Student: Which surface of the target, a phage family protein, does this nanobody cover? Here are the sequences.

Target: MSNTEQQIEKEIQDKGLNAPRLTPDYIDSKIHAIRYLTGDVSPAFANEDYFSTADKSTPCLTICILTLENGFTVTGESACASPENFDKIIGQKIAYENARNKIWQLEGYLLKEKLYNA

Starting nanobody: EVQLVESGGGLVQPGGSLRLSCAASGRTFSTDIMGWYRQAPGKGRELVAGIFGEDGSTGYADSVKGRFTISRDNAKNTLYLQMNSLRPEDTAVYYCAFLKLRRGGGPTIYNYYWGQGTLVTVSS

Tutor: It covers a strand, the helix beside it and the loop joining them. The binder's CDR3 pairs backbone to backbone with target E77, A79 and A81, while its side chains reach toward target I90 and I94 on the helix. Numbering is sequential along each chain, with no antibody scheme. All structures and binding effects here are predictions, which experiments might contradict.

Student: With that design as the baseline, what happens with D to N at position 55 plus P to L at position 107?

Tutor: Binder D55, in CDR2, lies near the like-charged target E97, and P107, in CDR3, rests against target L61, E77 and S78. Predicted affinity falls. The variant has no reliable modelled placement, and the two mutations' effects cannot be separated here.

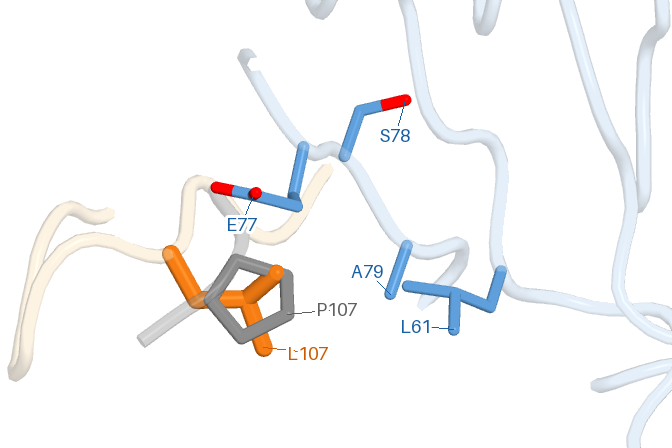
P to L at position 107, with the old side chain gray, the new one orange and target L61, E77, S78 and A79 blue. Only one of the repeated predictions is pictured each time, with dashes for its possible hydrogen bonds; the discussion ignores those that don't recur across predictions.

Student: What about F to D at position 52?

Tutor: F52, in CDR2, lies against target I90 and K93. The mutation is predicted to be harmless but no real gain, so it is not kept. The aspartate finds no lasting partner, and binder I33, Y37 and L47 lose their contacts with target I94, D87 and I89, respectively. The contacts don't explain why this costs so little.

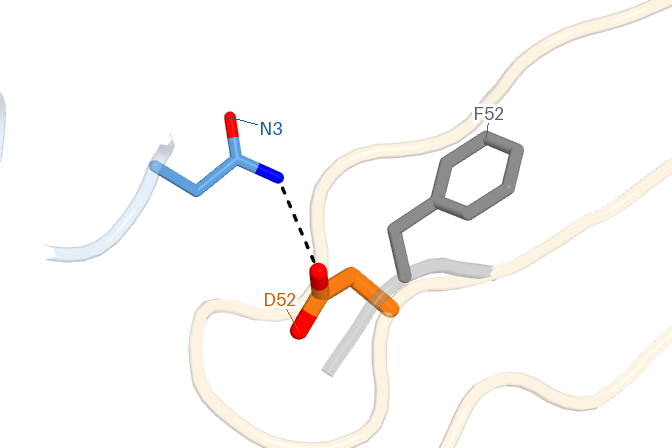
F to D at position 52, with the old binder laid onto the new pose and target N3 drawn.

Student: And D to E at position 55 with Y to L at position 112?

Tutor: D55 sits near target E97, while Y112, in CDR3, touches target N85 and hydrogen-bonds to D87. This variant is predicted to bind worse. Its placement is too uncertain to read contacts from, and either mutation could be responsible.

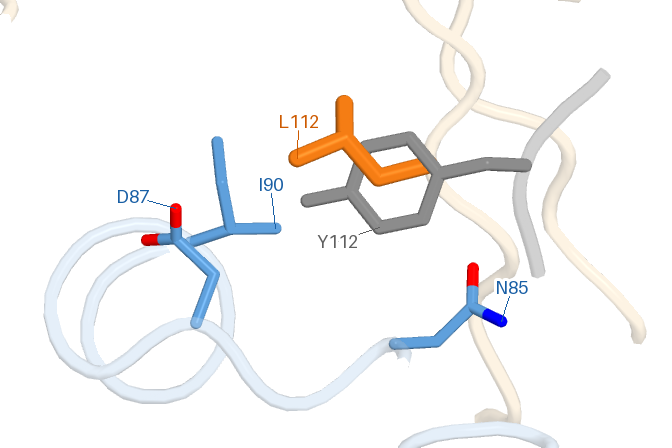
Y to L at position 112, beside target N85, D87 and I90.

Student: What does Y to N at position 110 do?

Tutor: Y110 lies between target S78, A79 and C80 on the strand and I90, G91 and I94 on the helix. It also hydrogen-bonds to the backbone of target D87, and its own backbone pairs with A79 and A81. Predicted affinity falls, and no dependable pose emerges. Asparagine is probably too small and polar to fill the ring's largely nonpolar seat.

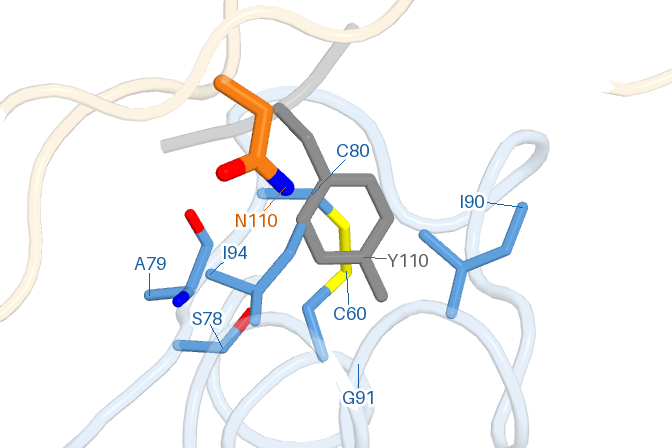
Y to N at position 110, among target S78, A79, C80, I90, G91 and I94.

Student: How about D to N at position 55 with Y to G at position 110?

Tutor: These replace the charge near target E97 and the ring between strand and helix. The variant is predicted to bind far worse, with no trustworthy placement. Glycine would leave the ring's space empty and loosen the paired backbone, a plausible cause, though position 55 may contribute.

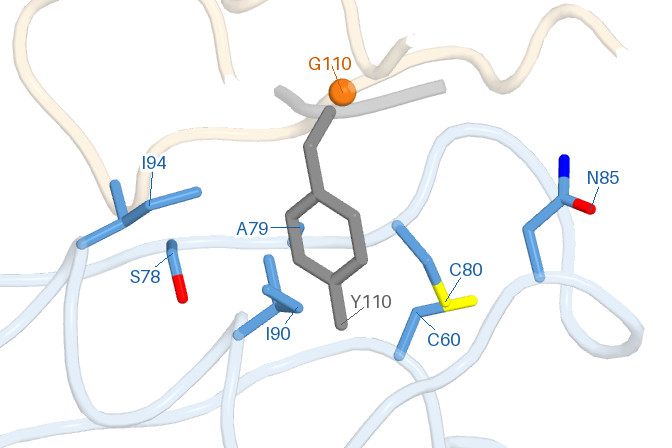
Y to G at position 110, with the variant laid onto the baseline's pose near target A79, C80, I90 and I94.

Student: Suppose D to N at position 55 comes with P to V at position 107?

Tutor: Again, D55 neighbors target E97, and P107 meets target L61, E77 and S78. The pair is predicted to be harmful, and the binding geometry is unresolved. Proline's ring may hold CDR3 in shape at the strand, but this variant doesn't isolate that effect.

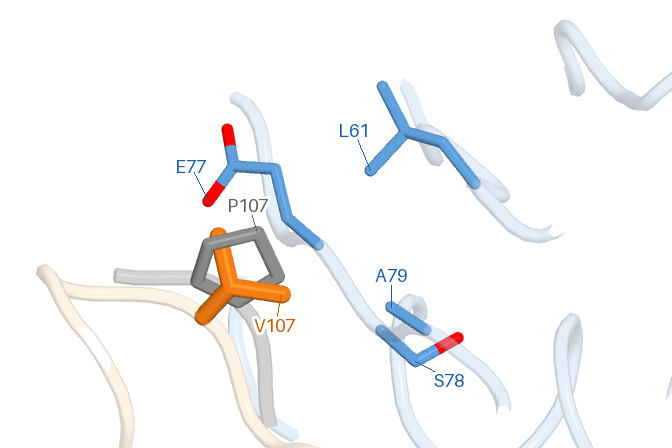
P to V at position 107, beside target L61, E77, S78 and A79.

Student: What comes of Y to R at position 112?

Tutor: The tyrosine touches target N85 and hydrogen-bonds to D87. Predicted affinity stays about level, so the baseline stands. Arginine forms a salt bridge with target D87, hydrogen-bonds to the backbones of E84 and N85, and rests on N85, which its own backbone also bonds to. The cost of stripping water from a flexible, charged side chain and fixing it in place may offset these additions.

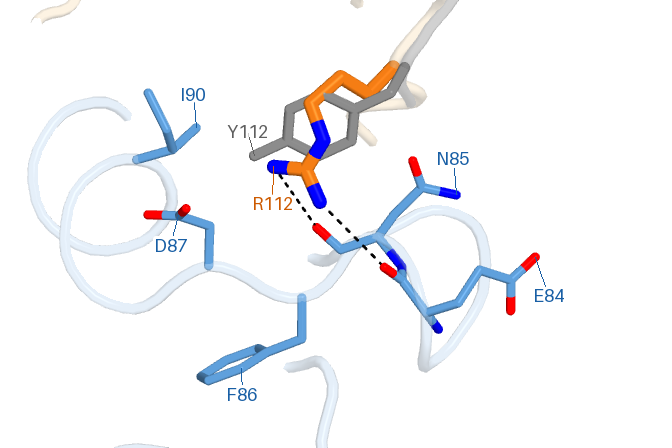
Y to R at position 112, with target E84, N85, F86, D87 and I90.

Student: And D to E at position 55 alone?

Tutor: The aspartate is close to target E97. With glutamate, the nanobody is predicted to bind worse and cannot be placed with confidence. The longer side chain keeps the negative charge and might bring it nearer E97, though that is conjecture. This mutation could therefore account for the earlier loss when paired with leucine at 112.

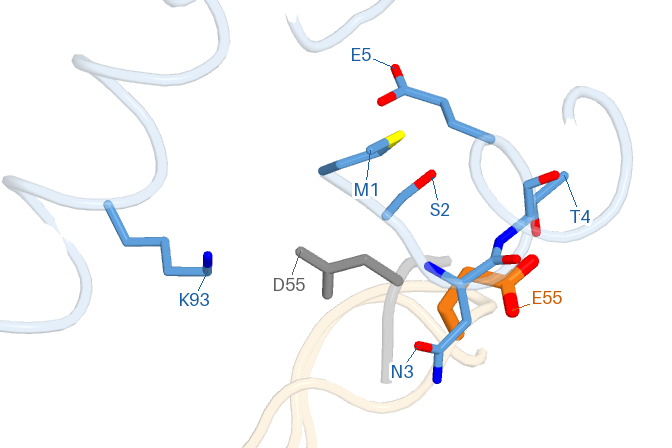
D to E at position 55, with the variant laid onto the baseline's pose and target M1 through E5 and K93 drawn.

Student: What about P to Y at position 107?

Tutor: Proline sits against target L61, E77 and S78. Tyrosine there is predicted to be harmful, and its contacts are uncertain. As a lone mutation, it suggests that the site prefers proline's compact shape or backbone restraint to a large aromatic ring.

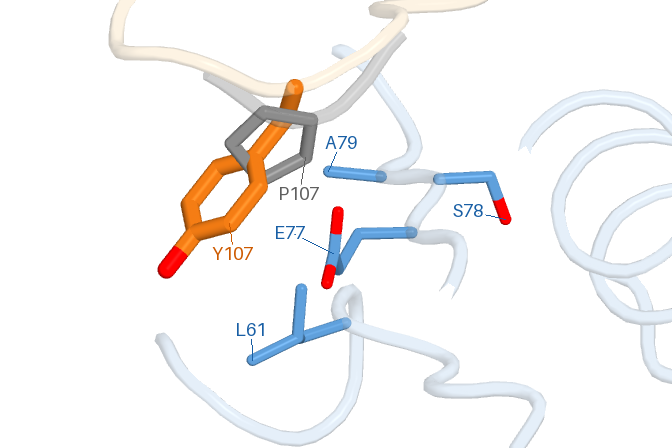
P to Y at position 107, near target L61, E77, S78 and A79.

Student: How does L to I at position 99 fare?

Tutor: L99, in CDR3, touches target I90. Predicted affinity rises sharply, and this variant becomes the baseline. Isoleucine still touches I90, while binder I33 gains contact with target I90 and binder L101 with target I94, although Y112 loses its hydrogen bond to target D87. Branching closer to the backbone may settle the loop and its nonpolar neighbors against the helix.

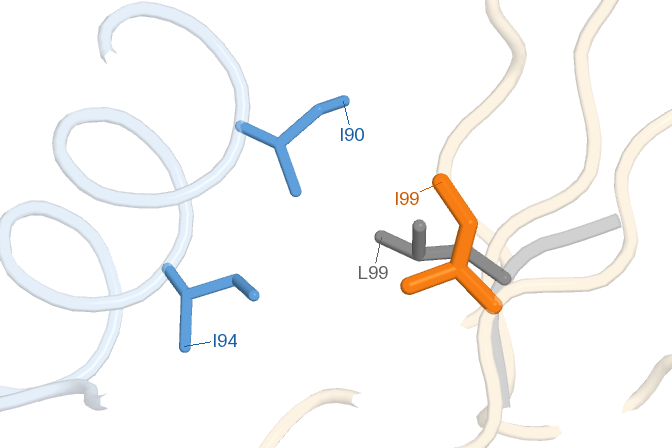
L to I at position 99, with target I90 and I94.

Student: On that baseline, what does P to I at position 107 do?

Tutor: P107 still meets target L61, E77 and S78. The variant is predicted to bind worse. Isoleucine touches target E77, S78 and A79 but misses L61, and a salt bridge that binder D55 makes with target K93 in this baseline disappears. Nonpolar bulk apparently cannot stand in for proline's shape.

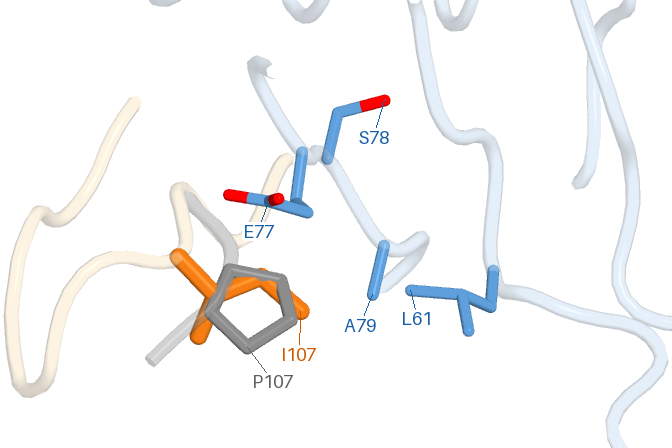
P to I at position 107, alongside target L61, E77, S78 and A79.

Student: What about N to T at position 111 with Y to F at position 112?

Tutor: N111 touches target A81 and hydrogen-bonds to N85, while Y112 now only rests on N85. Together the mutations are predicted to be helpful, and both join I99 in the baseline. T111 keeps the A81 contact without the hydrogen bond. F112 lies against target N85, D87 and I90, and its backbone hydrogen-bonds to N85. Dropping a hydroxyl that had lost its partner may let the ring sit closer, and threonine suits an extended backbone, but neither mutation can take sole credit.

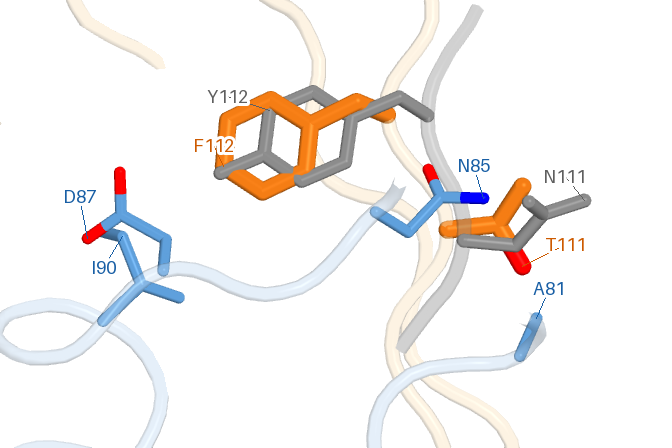
N to T at position 111 and Y to F at position 112, with target A81, N85, D87 and I90.

Student: And F to L at position 112?

Tutor: The ring spans target N85, D87 and I90. With leucine, predicted affinity falls. Both interactions with N85 survive, but those with D87 and I90 go, and binder I33 also loses target I90. A broad, flat ring seems to cover this patch better than a smaller branched chain.

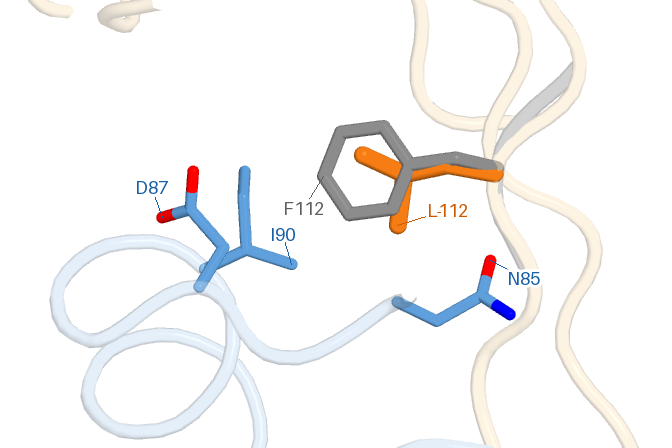
F to L at position 112, near target N85, D87 and I90.

Student: What happens with R to S at position 103?

Tutor: In this baseline, R103 of CDR3 hydrogen-bonds to N98 on the target helix. The mutation is predicted to be harmful. Serine makes no consistent contact with the target, probably because it is too short to reach N98.

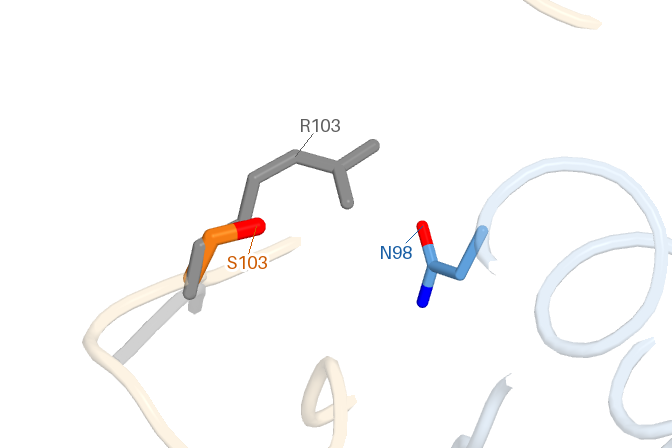
R to S at position 103, with target N98.

Student: How about P to L at position 107 by itself?

Tutor: Proline's partners remain target L61, E77 and S78. Predicted affinity falls. Leucine touches target E77 and A79 but neither L61 nor S78, and neighboring binder T108 loses its backbone hydrogen bond with E77. That suggests proline positions the loop for strand pairing, which would also fit the variants with valine, tyrosine and isoleucine.

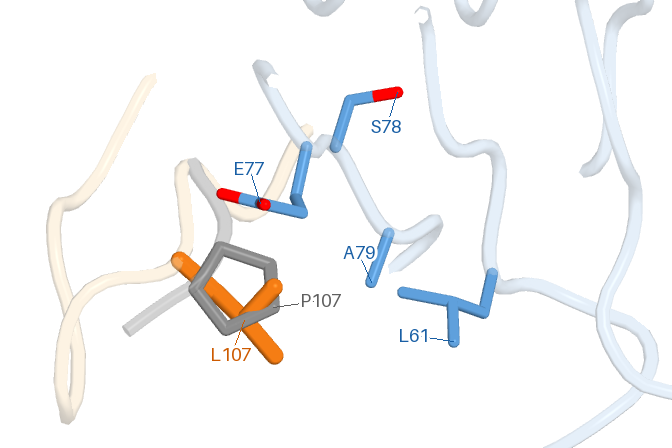
P to L at position 107, with target L61, E77, S78 and A79.

Student: What does I to G at position 99 do?

Tutor: In this baseline, I99 only grazes target I90. The variant is predicted to bind far worse. Glycine has no stable target contact, binder L101 loses target I94, and binder F112 loses target D87, which binder L47 now touches. Position 99 thus appears to work indirectly, supporting the residues that meet the target.

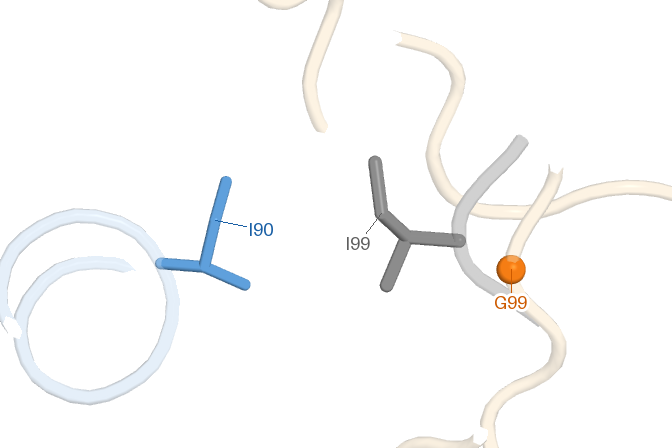
I to G at position 99, beside target I90.

Student: Which design comes out best overall?

Tutor: The one with L to I at position 99, N to T at position 111 and Y to F at position 112. It is predicted to bind far better than the start, with moderate confidence in the modelled interface.

Its sequence is: EVQLVESGGGLVQPGGSLRLSCAASGRTFSTDIMGWYRQAPGKGRELVAGIFGEDGSTGYADSVKGRFTISRDNAKNTLYLQMNSLRPEDTAVYYCAFIKLRRGGGPTIYTFYWGQGTLVTVSS

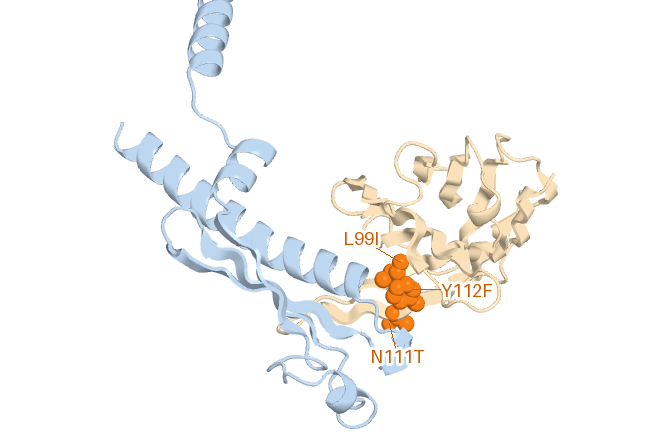
The whole final complex, with the target pale blue, the binder pale orange and side chains that differ from the start as orange spheres.

Student: So what does this target want from a binder?

Tutor: The predictions favor a CDR3 that pairs with the target strand through the backbones of T108 and Y110, led in by proline at 107, with the ring of Y110 filling the space between strand and helix. Around target I90 and I94 they favor a nonpolar cluster of binder I33, L101 and F112, apparently supported by isoleucine at 99. Phenylalanine at 112 is favored together with threonine at 111, as is a long hydrogen-bond donor, arginine, at 103 to reach target N98.

They argue against replacing P107, shrinking Y110 or R103, putting glycine at 99 or leucine at 112, and lengthening D55 to glutamate. Extra polar contacts from arginine at 112 bring no clear predicted gain, so close fit and loop shape seem to matter more here than added charge.